# Reading a nanobody interface on a DUF3194 protein

The starting design was a nanobody that sat side-on against its target, a DUF3194 domain-containing protein from unclassified Candidatus Bathyarchaeota. Every structure and outcome here was computed rather than measured.

Target sequence: MGRPSVPVSSMTYEAIEELCERAEEAARRYILARVPRRSITDLTITVDAEETEDGDLNVNVDVEVKLSPTMRNFDVEGLVNEAVEASFKAVEDYLGKT

Starting nanobody: QVQLVESGGGLVQPGGSLRLSCAASGSISDAKRVGWYRQAPGEQRESVASMANYRILMYADSVKGRFTISRDNAKNTVALQMNSLKPEDTAVYYCHARIRSGDDLEDYWGQGTQVTVSS

Numbering runs sequentially along each chain, without an antibody scheme. Binder CDR2 residues R55, L57 and Y59 paired their backbone with the target strand at L57, V59 and V61. Alongside, binder S47, S50 and M58 rested on target F88 in a helix. On that helix, binder R33 formed salt bridges with target E85 and E92, and binder R98 also bridged to E92.

Each step edited the incumbent, the best design so far, and was judged against it.

## The CDR loops

Step 1 changed R to Y at position 55 and L to Y at position 105, giving reason to expect weaker binding. In CDR2, binder Y55 kept its backbone pairing but leaned on target P7 instead of V8. In CDR3, binder Y105 lost leucine's faint contact with target E92. Neither shift clearly explained the decline.

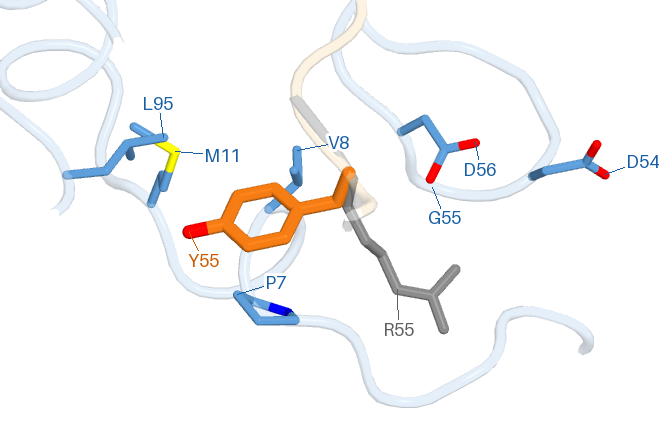
R to Y at position 55 near target P7 and V8, with the old side chain gray, the new one orange and target residues blue. These views use one predicted model apiece and draw its polar contacts as dashes; the text goes by what most predictions agree on, which may be fewer bonds.

Step 2, A to G at position 52 with R to N at position 98, was predicted to land far behind the incumbent. No reliable pose emerged. Binder A52 had only grazed target L95, whereas R98 had supplied a salt bridge to target E92 that neutral asparagine cannot make.

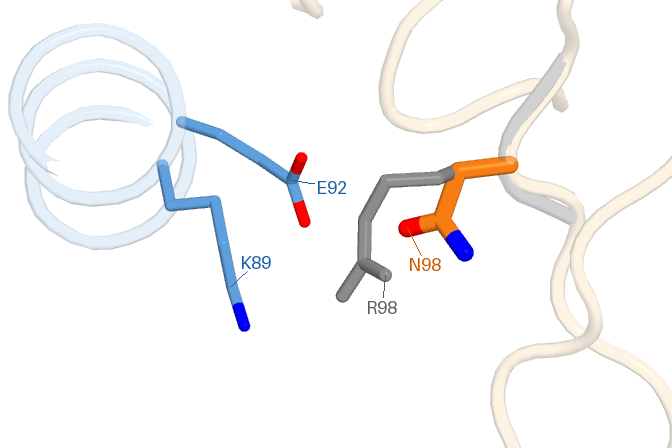
R to N at position 98, laid onto the earlier design's pose, with target K89 and E92.

In step 3, adding R to I at position 33 and L to I at position 57 made predicted binding much weaker. The binder's placement was again uncertain. Isoleucine at 33 could not replace arginine's bridges to target E85 and E92, a plausible cost, though the edit beside target D56 may also have mattered.

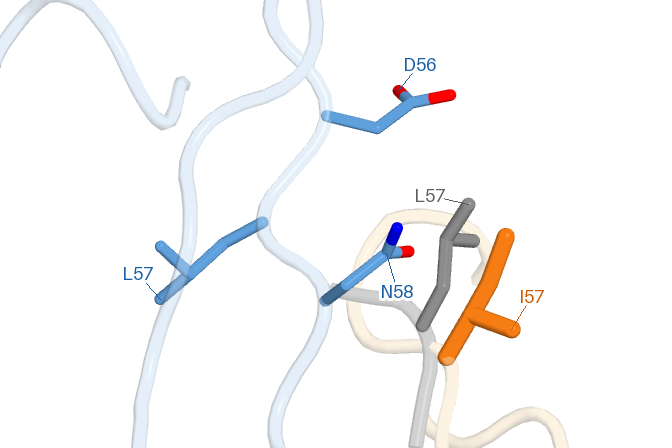
L to I at position 57, with target D56, L57 and N58.

Step 4's R to K at position 55 and M to F at position 58 made a much poorer predicted binder, with no trustworthy pose. Flexible binder M58 had lain against target F88 and V91. A rigid ring might fit badly there, but the edits were not separated.

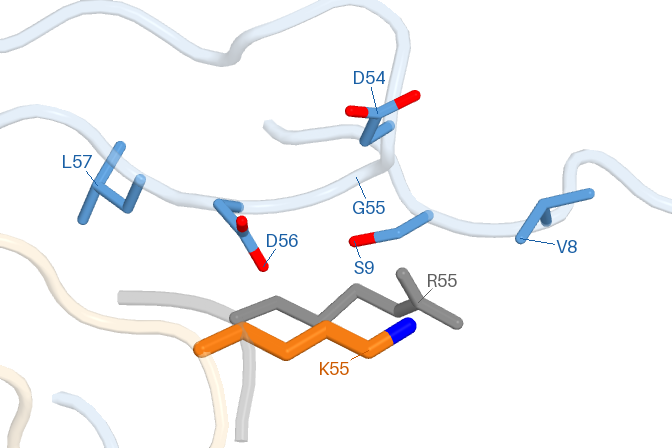
R to K at position 55, with target V8, D56 and L57.

Step 5 paired K to R at position 32 with R to V at position 98, and the computed consequence was a loss. Binder R32 sat against target E92 as lysine had, while V98 hardly reached it. The missing salt bridge was a likely contributor.

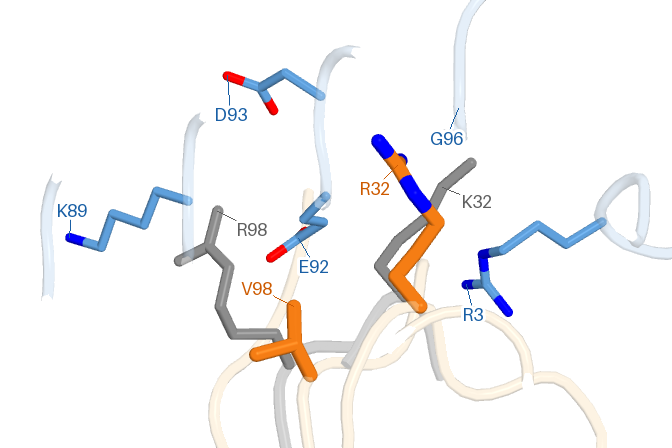
K to R at position 32 and R to V at position 98, with target K89, E92 and D93.

With step 6, R to I at position 98 and L to I at position 105, weaker binding was expected. Binder I98 merely brushed target E92, and I105 made no lasting contact. Hydrophobic side chains seemed to offer this charged surface little.

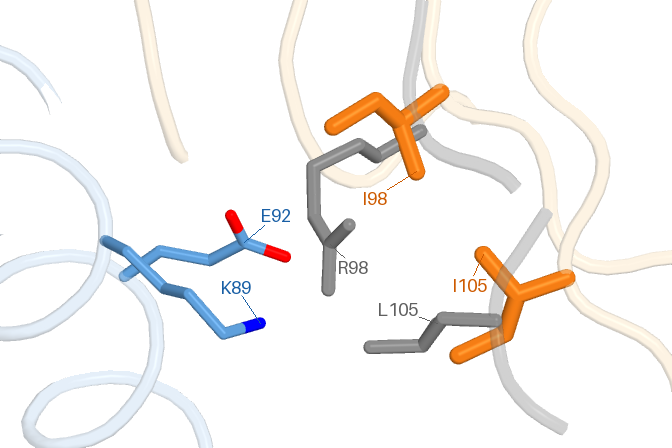
R to I at position 98 and L to I at position 105, with target K89 and E92.

## Along the paired strand

Step 7, L to A at position 57 and Y to I at position 59, fell far behind the incumbent in the prediction. Backbone pairing survived and binder I59 met target N58, but A57 lost contact with target D56. Binder R33 and R98 also stopped packing against target E92. Pairing alone apparently was not enough.

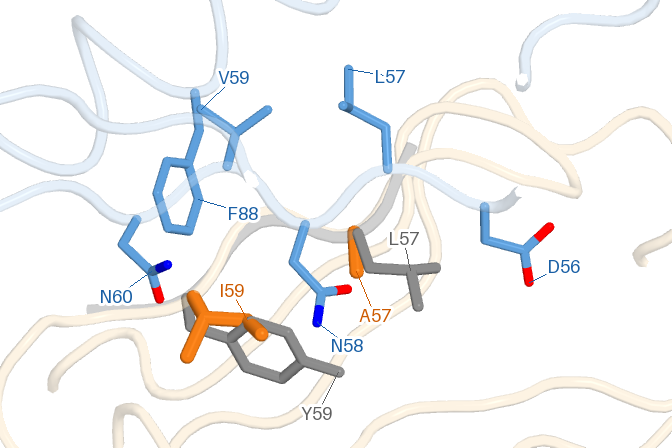
L to A at position 57 and Y to I at position 59, with target D56, N58 and V59.

In step 8, adding L to K at position 57 and Y to F at position 59 tightened predicted binding. Binder K57 lay along target D56 as leucine had and added a salt bridge, while F59 gained contact with target N58. Lysine's long stem and positive tip plausibly suited the aspartate, though the pair shared the credit. Both edits entered the incumbent.

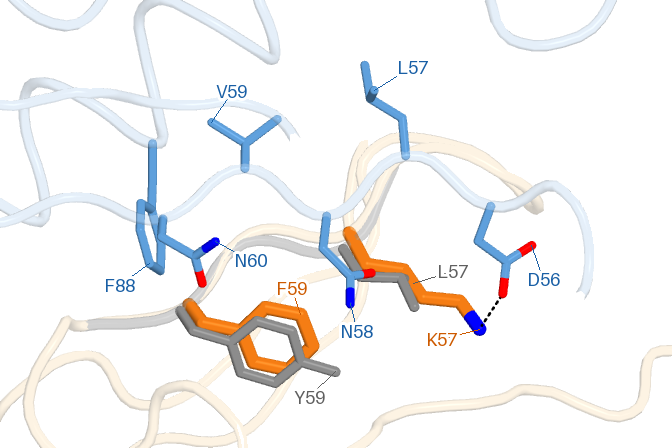
L to K at position 57 and Y to F at position 59, with target D56, N58 and V59.

Step 9's K to S at position 32 and F to E at position 59 produced a far poorer modelled binder. Binder S32 hydrogen-bonded to target E92, and E59 traded contact with target N58 for a hydrogen bond to N60. These bonds may not have offset making the binder more negative against an acidic target.

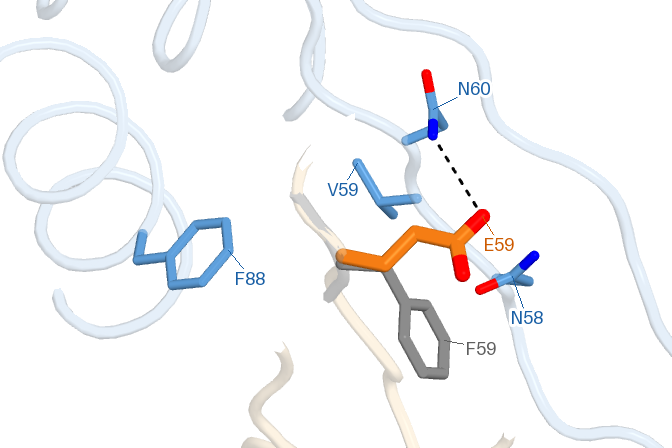
F to E at position 59, with target N58, V59 and N60.

Step 10 made one edit, Y to D at position 54, for a computed gain. Binder Y54 had made no consistent contact, and its replacement only skimmed target D56, which binder R55 no longer packed against. The contacts did not explain the improvement. The edit was carried forward.

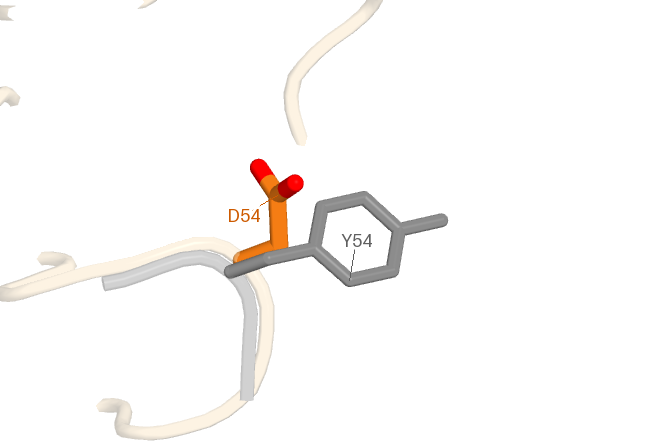
Y to D at position 54, with no target residue close enough to be drawn.

## Around target E92

Step 11 tried R to K at position 98 and L to A at position 105, and binding was expected to stay about the same. Binder K98 preserved the bridge to target E92, binder K32 added one, and A105 lost a marginal contact. Either positive residue seemed serviceable at 98. The incumbent stayed.

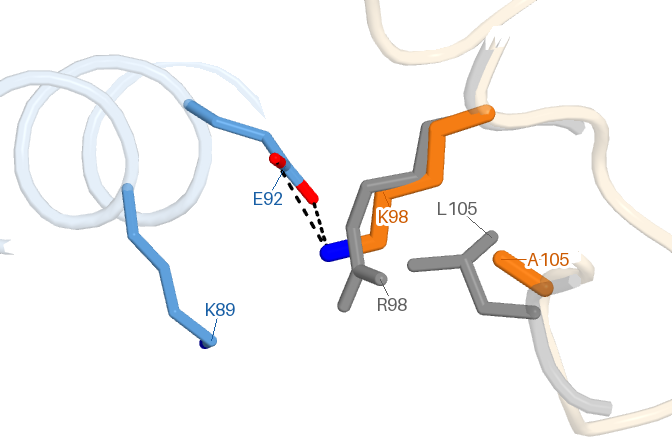
R to K at position 98 and L to A at position 105, with target K89 and E92.

Step 12, A to Y at position 52 with L to D at position 105, came out ahead in the prediction. Where alanine had scarcely reached the helix, binder Y52 covered target V91, E92 and L95 and hydrogen-bonded to the backbone of F88. Binder M58 also gained contact with target V59, V61 and S87. Fuller packing probably outweighed placing binder D105 near the like charge of target E92, although neither edit was isolated. Both were kept.

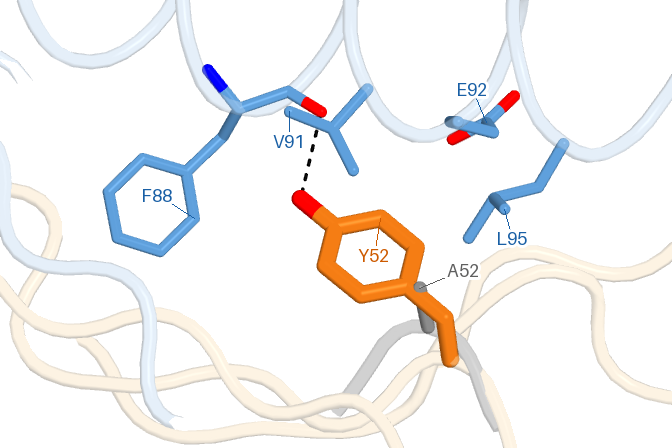
A to Y at position 52, with target F88, V91, E92 and L95.

In step 13, adding K to H at position 57 and R to E at position 98 greatly weakened predicted binding. Binder H57 hydrogen-bonded to target N58 but lost the bridge to D56. Binder E98 bridged to target K89 but put negative charge beside E92. The new partners apparently did not compensate.

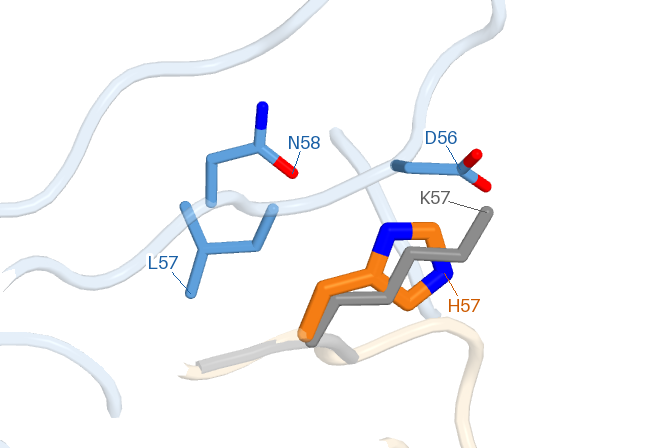
K to H at position 57, with target D56, L57 and N58.

Step 14's R to Y at position 33 and Y to V at position 52 made a much poorer predicted binder. Binder Y33 touched target E92 but bridged to neither glutamate. Binder V52 lost target V91 and the bond to F88's backbone, and binder S47 lost its hydrogen bond to target E85.

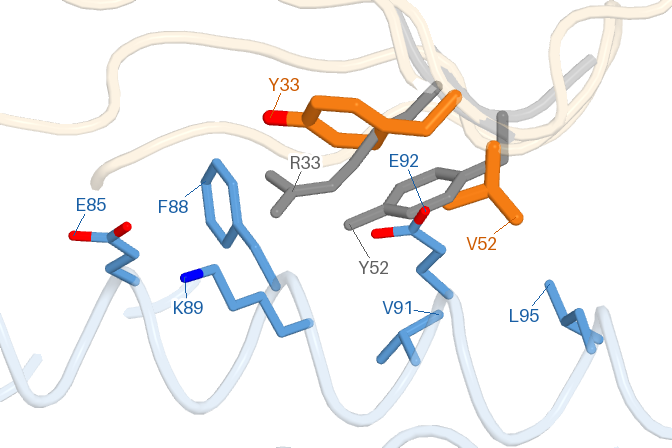
R to Y at position 33 and Y to V at position 52, with target E85, F88 and E92.

Step 15 combined R to H at position 33 with Y to V at position 52, for a computed loss. The salt bridges and the bond to target F88 again disappeared. However, binder H33 hydrogen-bonded to target E92, and V52 retained target V91, perhaps explaining why histidine cost less than tyrosine had.

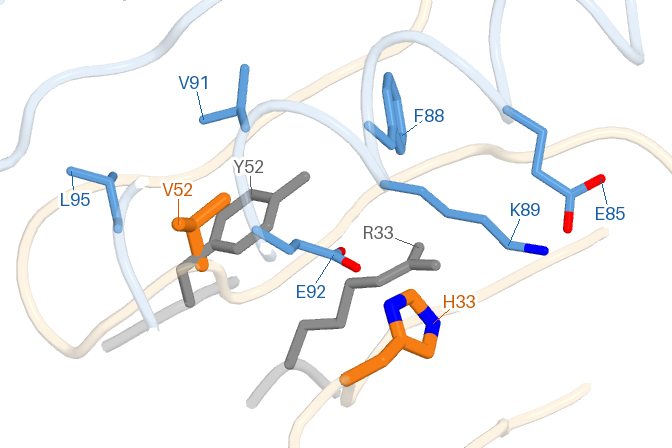
R to H at position 33 and Y to V at position 52, with target E85, V91 and E92.

## Between helix and strand, and the CDR1 rim

Step 16, Y to K at position 52 alone, gave reason to expect far weaker binding. Binder K52 retained only target L95, and binder M58 lost target V59, V61 and S87. This isolated tyrosine's value over lysine, suggesting that the ring both filled its site and helped seat the methionine.

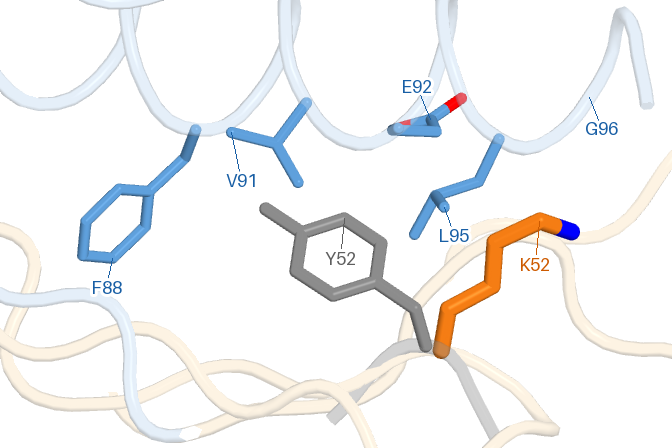
Y to K at position 52, with target F88, V91 and L95.

Step 17, R to K at position 55 with M to R at position 58, was predicted to trail the incumbent badly. Binder K55 and R58 hydrogen-bonded to the target backbone at V8 and V61 respectively, but R58 kept only F88 of methionine's packing partners. The pose shifted, breaking binder R33's bridge to target E92. Charge probably suited this hydrophobic groove poorly, though K55 could have contributed.

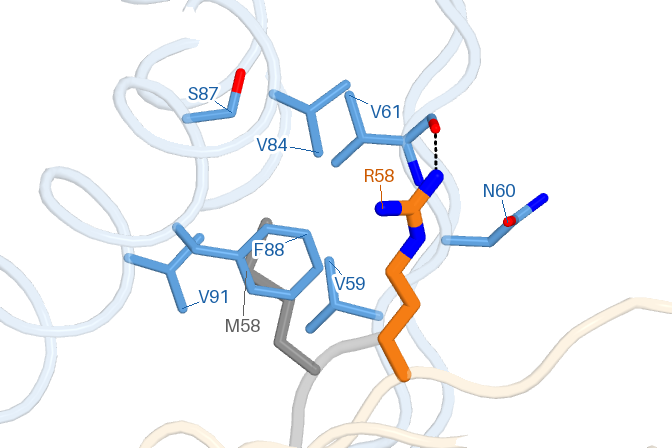
M to R at position 58, with target V59, V61, F88 and V91.

In step 18, adding K to R at position 32 and R to G at position 33 weakened predicted binding. Binder R32 left target E92 to bridge with D93. Glycine surrendered both of R33's bridges, and binder S47 lost its bond to target E85. The new ion pair seemed an inadequate substitute.

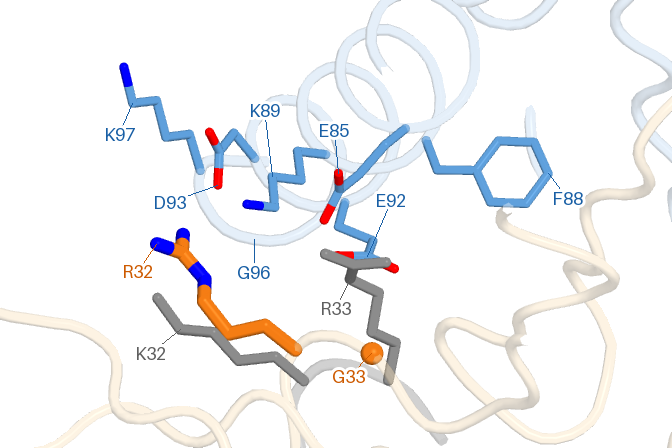
K to R at position 32 and R to G at position 33, with target E85, E92 and D93.

## What this target wants

The best design came from step 12 and carried Y52, D54, K57, F59 and D105. Its modelled interface was confident, and its predicted binding was far better than the start's.

Final nanobody: QVQLVESGGGLVQPGGSLRLSCAASGSISDAKRVGWYRQAPGEQRESVASMYNDRIKMFADSVKGRFTISRDNAKNTVALQMNSLKPEDTAVYYCHARIRSGDDDEDYWGQGTQVTVSS

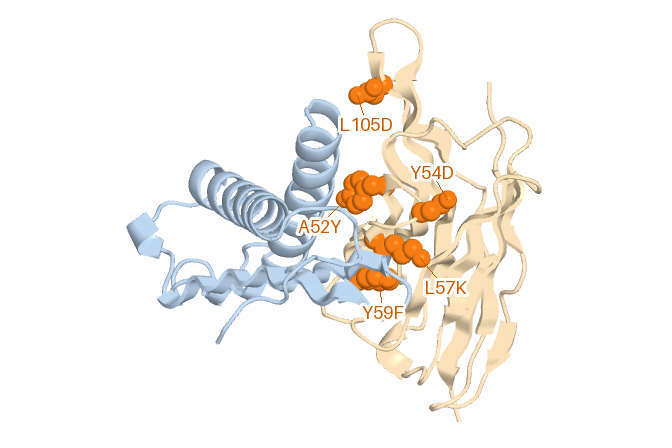
The final complex, with the target pale blue, the binder pale orange and side chains that differ from the start as orange spheres.

The predictions favored CDR2 backbone pairing with the target strand, supported by binder K57 against target D56 and an aromatic F59 beside target N58. They favored tyrosine at binder position 52 over target V91 and L95, with flexible, nonpolar M58 between helix and strand. Facing the acidic helix, they favored arginine at binder position 33 for target E85 and E92, and arginine or lysine at 98. Binder D54 helped for unclear reasons, while D105's own effect remained unknown.

They argued against removing positive charge at 33, 57 or 98, replacing Y52 with valine or lysine, and putting charge at 58 or 59. Most of that evidence came from paired edits, so the overall pattern is firmer than the verdict on any one residue.